User: What surface of human oxytocin-neurophysin 1 does this 77-residue minibinder cover?

Expert: It lies across strands and loops of the target and reaches a neighbouring helix, a patch with nonpolar side chains, exposed backbone and acidic groups. All structures and binding outcomes here are computed, with no experiment behind them.

User: Here is the target: AAPDLDVRKCLPCGPGGKGRCFGPNICCAEELGCFVGTAEALRCQEENYLPSPCQSGQKACGSGGRCAVLGLCCSPDGCHADPACDAEATFSQR

And the starting binder: SVERRARKMLEYYREEEGRESIREEVRRMIEAGVKSKEDALRWMKENGIVAIANFSEEQQQEYFNMVYEELEKYLNQ

Folding the sequences together gives this model.
């Protein structure tokens, strides 16, 4: 099936700008994981004021979430461990 | 692995950028009226910090201990 298309990625965030926002308090960087509620994720609240919707992550998981980093599913309400986000998808990409 | 990544996040908090982030969190706590370790825990739960993803309970405690250590420096000065 074709992937979902043409939704912008959410704001960059986190150390070195290497993370992406997955919710208003959630910043996830592949190498480090997810920052939830800490200072590294504060920029992500700016998405509430941007006029267009955004979506980070390609694989849907949980209820309304996306796989943010290996093993974690994140939605605006938080992140949880989710086997649907295990390494299979990351590994198959290259 | 997930565990290796969580260890890298803890190591980030021991480096200068991560330590500055912890100092910023403590400053915010002090401005909000936090005066004790118990107040700090309550504040962090209210701001969602207790649920840092990928951390085991032991790793979350290690992060909280770094925060408490910085907080104590402020409160003892």
């Amino acid at each position: 099936a074709a992937p979902d298309l043409d939704v912008r990625k959410c704001l960059p965030c986190g150390p070195g700008g290497k993370g992406r926002c997955f919710g208003p308090n959630i910043c996830c960087a592949e190498e480090l994981g997810c920052f939830v509620g800490t200072a590294e994720a504060l920029r992500c609240q700016e998405e509430n004021y941007l006029p267009s919707p955004c979506q980070s992550g390609q694989k849907a998981c949980g209820s309304g979430g996306r796989c943010a980093v290996l093993g974690l599913c994140c939605s605006p309400d938080g992140c949880h461990a989710d086997p649907a986000c295990d390494a299979e998808a990351t590994f198959s990409q290259r | 692995s997930v565990e290796r990544r969580a260890r890298k996040m803890l190591e980030y908090y021991r480096e200068e950028e991560g330590r500055e982030s912890i100092r910023e969190e403590v400053r915010r706590m002090i401005e909000a009226g936090v005066k004790s370790k118990e107040d700090a825990l309550r504040w962090m739960k209210e701001n969602g910090i207790v649920a840092i993803a990928n951390f085991s309970e032991e790793q979350q405690q290690e992060y909280f201990n770094m925060v408490y250590e910085e907080l104590e420096k402020y409160l003892n000065q």

How does the binder replacement S21E/E25F affect binding?

Expert: Binder S21 hydrogen-bonds to target E40, and binder E25 to target A39's backbone. The predicted effect is negative, strongly so. The binder can no longer be placed reliably; charge repulsion from target E40 may contribute.

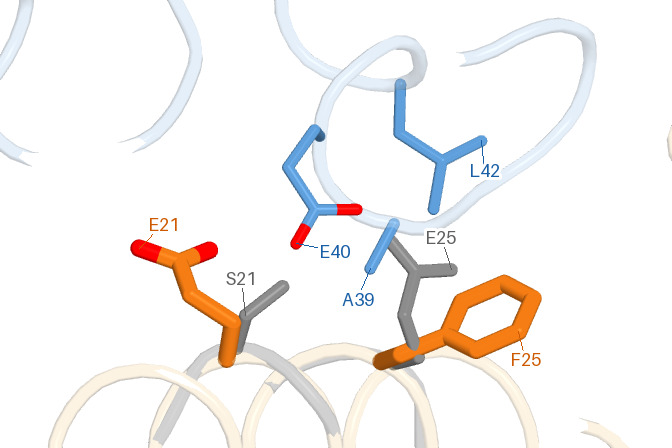
S21E/E25F near target A39, E40 and L42, with old side chains gray, new ones orange and target residues blue. In every panel, a dashed line is a polar contact in that particular model; some don't hold up in repeat predictions, and the text doesn't count them.

User: Would N47Y/A51F be worth keeping?

Expert: Binder N47 and A51 only graze target G37 and V36, respectively. Not especially; predicted binding barely changes, and the start remains the running best. The tyrosine brushes target V36 and the phenylalanine finds no lasting partner, so neither ring seems to add much.

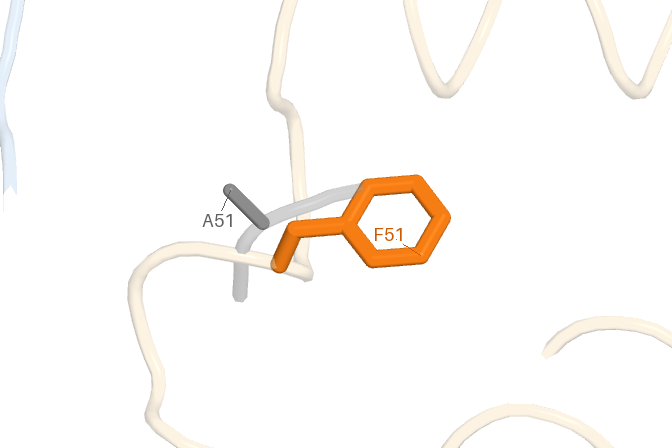
A51F, with no target residue near enough to draw.

User: Would I regret ordering E25D?

Expert: The glutamate bonds to target A39's backbone. No, predicted binding improves, making this the running best. Aspartate keeps that bond and packs against target T38 and A39. The shorter side chain probably fits more snugly, outweighing the like charge of nearby target E40.

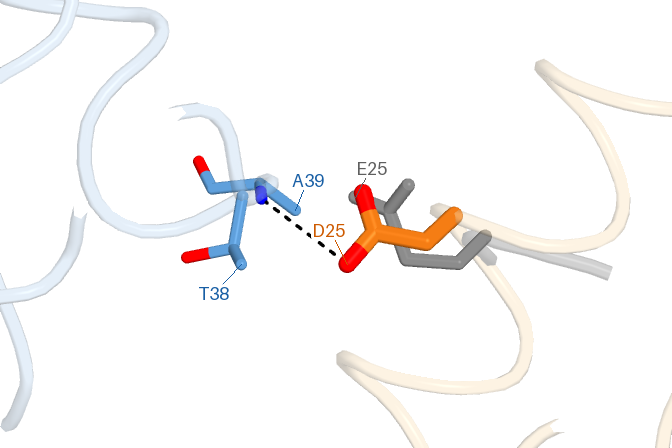
E25D beside target T38 and A39.

User: What is the effect of G48F/N54Q?

Expert: Binder G48 skims target V36, and binder N54 rests on target L72. Negative, by prediction. The glutamine adds packing on target G33 and a bond to target C34's backbone, while the ring hardly reaches the surface. This round cannot separate their effects.

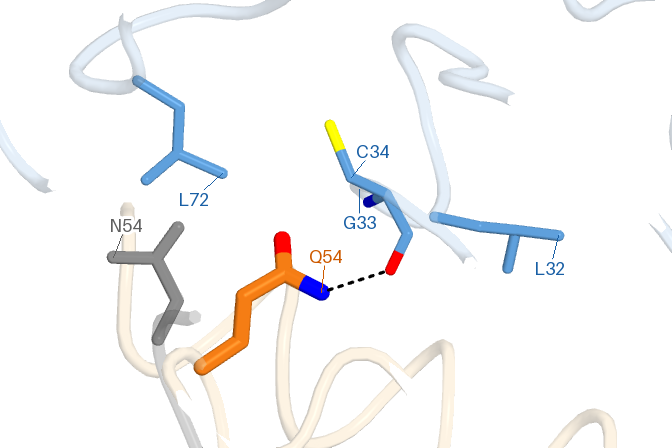
N54Q with target L32, G33, C34 and L72.

User: Is Y12T/R28Y worth adopting?

Expert: Binder Y12 lies against target P15, F35 and E40, hydrogen-bonding to the last; binder R28 touches target L42. No, predicted binding declines sharply. No dependable arrangement emerges. Losing the well-connected ring is a plausible cause, though either replacement could be responsible.

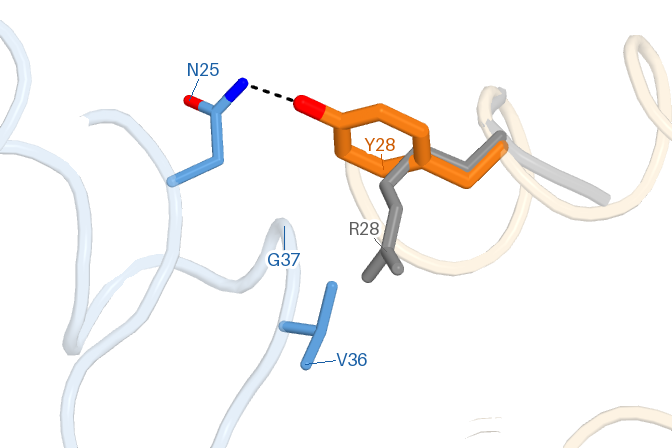
R28Y with target N25, V36 and G37.

User: Would I regret R5Q/Y13L?

Expert: Binder R5 spans target E31, L32, G33 and V69 and bonds to target L70's backbone; binder Y13 meets target F35 and E40. Probably; modelled binding gets worse. The glutamine bonds to target E30's backbone instead, and the leucine loses steady contact, suggesting that reach matters here.

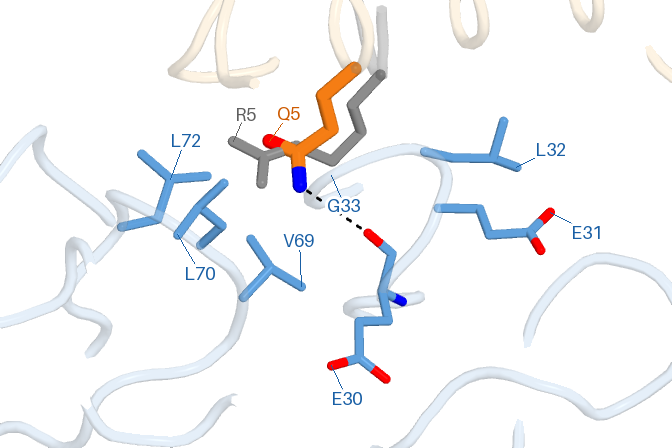
R5Q among target E30 to G33, V69, L70 and L72.

User: How does N54Q/F55L affect binding?

Expert: Binder N54 touches target L72, while binder F55, in a loop, has no regular target partner. The prediction is slightly positive, and both replacements carry forward. Glutamine again reaches target G33 and C34's backbone, plausibly through its extra length. The leucine stays off the target but may still contribute.

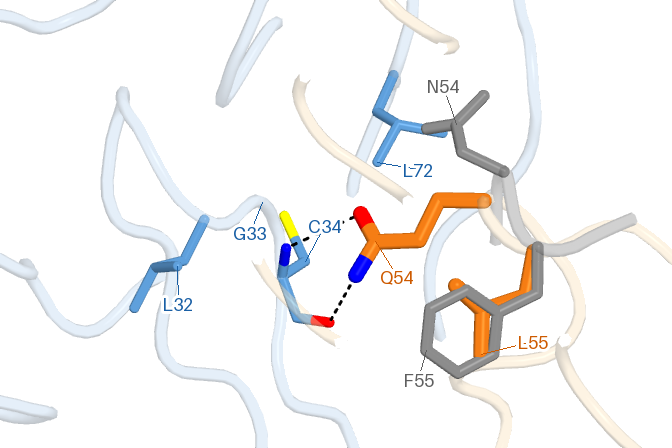
N54Q/F55L with target L32, G33, C34 and L72.

User: Would G48F alone be worth keeping?

Expert: The glycine lightly brushes target V36 and G37. No, predicted binding declines. The ring settles on target G37 and T38, but binder I49 loses those same contacts. The added bulk may change how this helix sits.

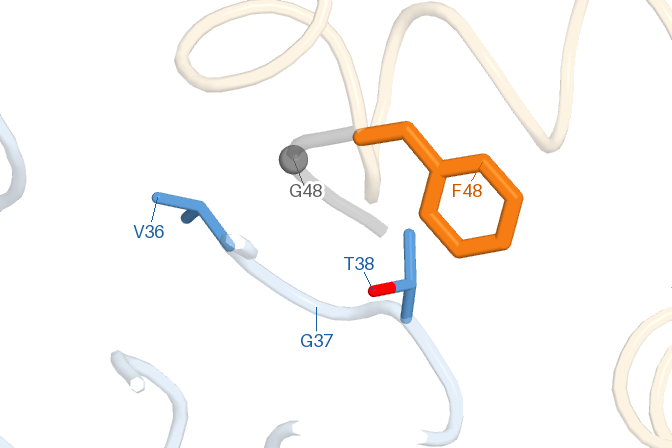
G48F beside target V36, G37 and T38.

User: Is M9I/I49V an order I'd regret?

Expert: Binder M9 leans on target F35, and binder I49 on target G37 and T38. Probably; binding is expected to weaken. Both new residues keep those partners, but binder R5 and Q54 lose target G33, and binder Y12 loses target L32. Shorter side chains may subtly shift the fit.

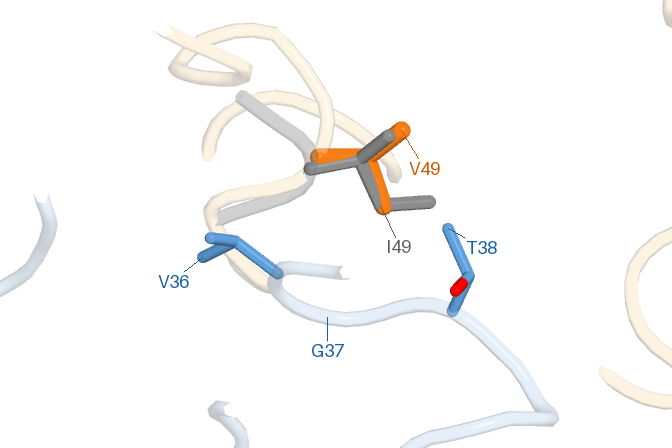
I49V beside target V36, G37 and T38.

User: What does G48F/M66I do to binding?

Expert: Binder G48 grazes target V36 and G37; binder M66, in the fourth helix, makes no lasting contact. The computed effect is negative. The ring again takes target G37 and T38 from binder I49, and the isoleucine, also off the interface, apparently cannot compensate.

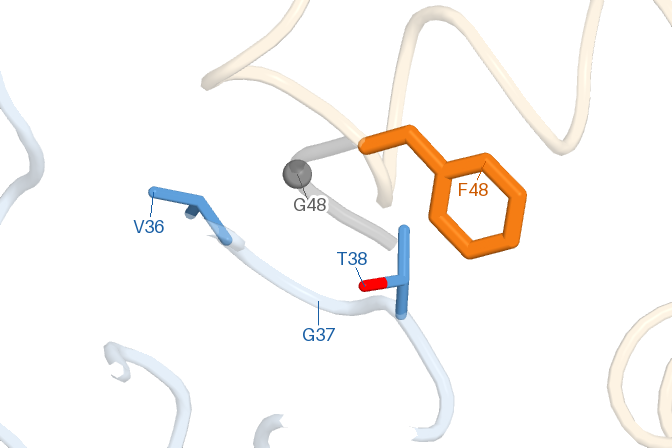
G48F with target V36, G37 and T38.

User: Would G48F/A51I/I52F be worth adopting?

Expert: Of these third-helix binder residues, only G48 even skims the target, at V36 and G37. Yes, predicted binding improves, and all three join the running best. Binder F48 meets target T38, binder I51 covers target F35 and T38, and binder F52 has no steady partner. Binder I49 keeps its contacts, so the neighbouring changes may help accommodate the ring, though none earns credit alone.

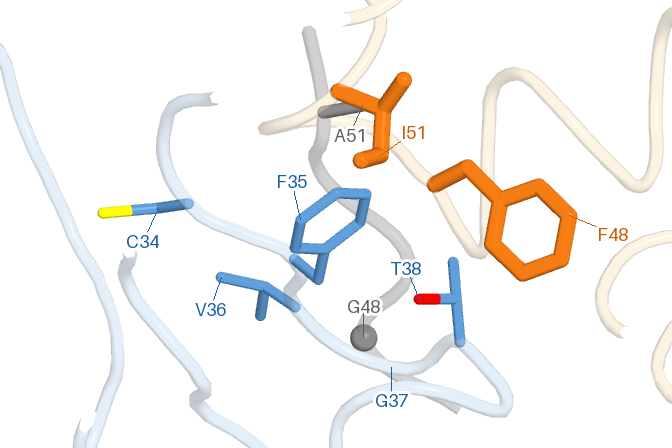
G48F/A51I along target C34 to T38.

User: Would I regret K35R/N65D?

Expert: Neither binder K35, in a loop, nor binder N65, in the fourth helix, holds the target. Probably; predicted binding worsens. The new residues also stay clear, yet binder V2 and I51 lose their packing. Any cause seems indirect.

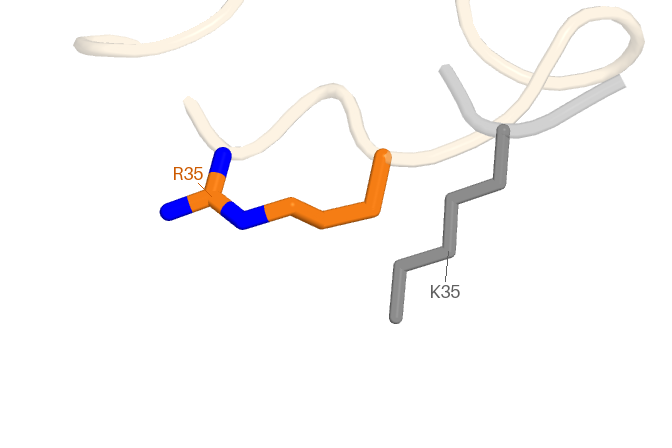
K35R, with no target residue within drawing range.

User: What is the effect of Y12W?

Expert: The tyrosine sits against target P15, F35 and E40, hydrogen-bonding to that glutamate. Neutral, as modelled, so tyrosine stays. Tryptophan adds target L32 but gives up the hydrogen bond, perhaps an even trade.

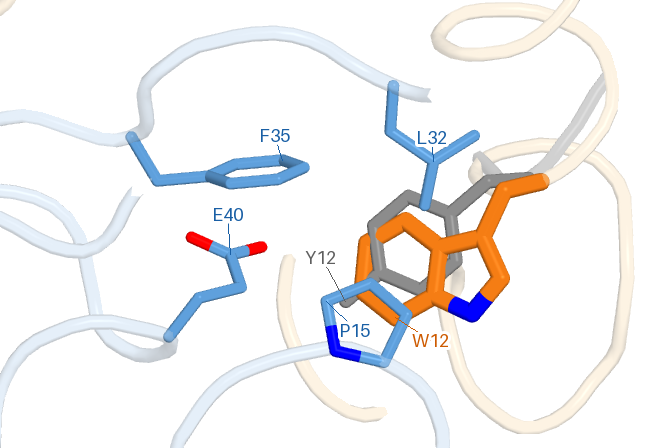
Y12W among target P15, L32, F35 and E40.

User: Is I30V/K35R worth keeping?

Expert: Binder I30, in the second helix, and binder K35 both lack steady target contacts. Yes, computed binding improves, and this becomes the running best. Neither new residue engages the target, and the contacts do not explain the gain.

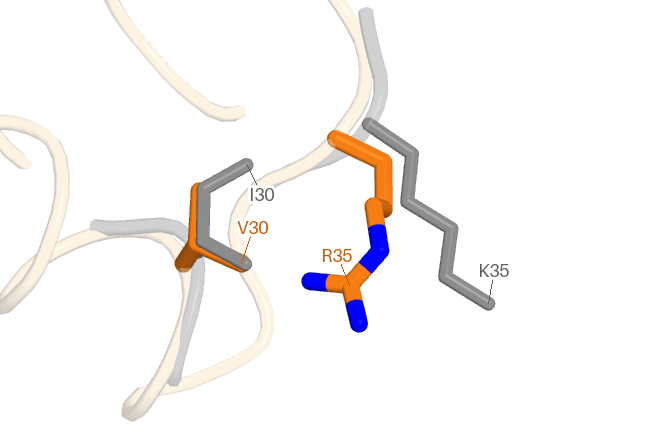
I30V/K35R, with no target residue close enough to show.

User: Would I regret ordering F48I/Q54N?

Expert: Binder F48 covers target G37 and T38; binder Q54 touches target G33, C34 and L72 and bonds to the cysteine's backbone. Probably; predicted binding gets far worse. Isoleucine retains only target T38, asparagine only target L72, and binder I51 loses its packing. The smaller pair likely loosens the third helix's hold.

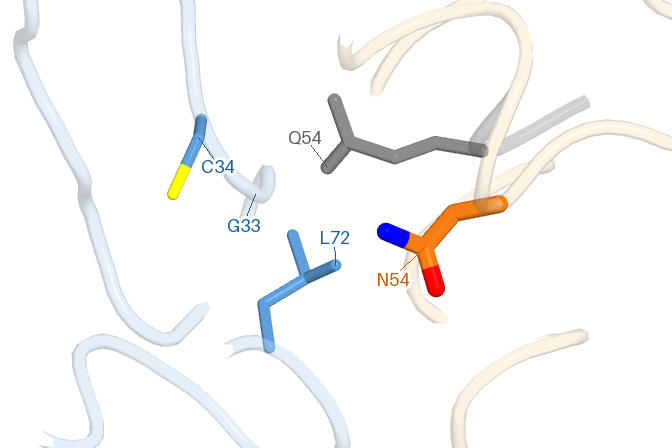
Q54N with target G33, C34 and L72.

User: What is the effect of S21D/D25E/Q54N?

Expert: Binder S21 bonds to target E40, while binder D25 and Q54 bond to the backbones of target A39 and C34. Strongly negative, by prediction. Both backbone bonds survive with less packing, but binder D21 puts a negative charge beside target E40, which loses its hydrogen bonds from binder positions 12 and 21. Repulsion is a likely contributor, as with S21E, though neither is tested alone.

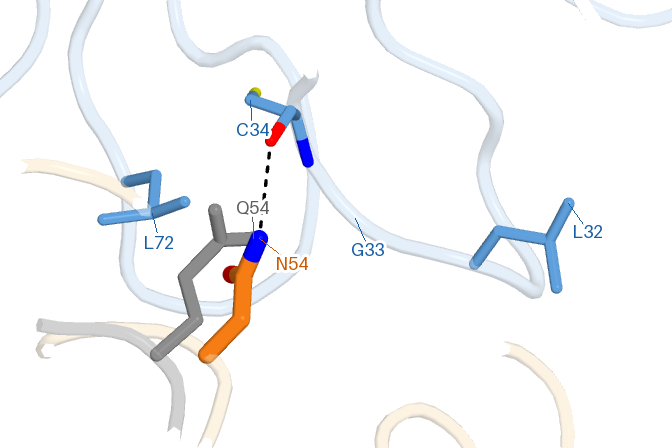
Q54N with target L32, G33, C34 and L72.

User: Which design is best overall?

Expert: The one carrying E25D/I30V/K35R/G48F/A51I/I52F/N54Q/F55L, which has a confidently modelled interface and is predicted to bind far better than the start.

Its sequence: SVERRARKMLEYYREEEGRESIREDVRRMVEAGVRSKEDALRWMKENFIVIFAQLSEEQQQEYFNMVYEELEKYLNQ

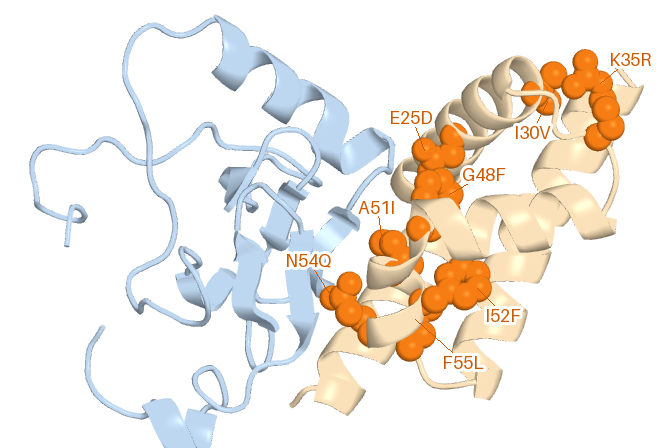
The whole final complex, with the target pale blue, the binder pale orange and side chains that differ from the start as orange spheres.

User: What does this target want from a binder?

Expert: The predictions favor nonpolar packing along target L32 to T38, flanked by hydrogen bonds. On the binder's first helix, that means a long R5 reaching target L70's backbone, with M9 and aromatic rings at 12 and 13 gathered around target F35. Tyrosine and tryptophan serve about equally at 12.

On the second helix, they favor a small, neutral S21 bonding to target E40, a short D25 at target A39's backbone, and R28 at target G37's backbone. On the third, hydrophobic F48, V50 and I51 together cover target F35 to T38, while binder Q54 both packs and bonds to target C34's backbone.

They disfavor G48F without its accompanying neighbours. Judging from combined replacements, they also argue against an acid at binder position 21, removing the rings at 12 or 13, and shrinking 48 and 54 once that packing is in place.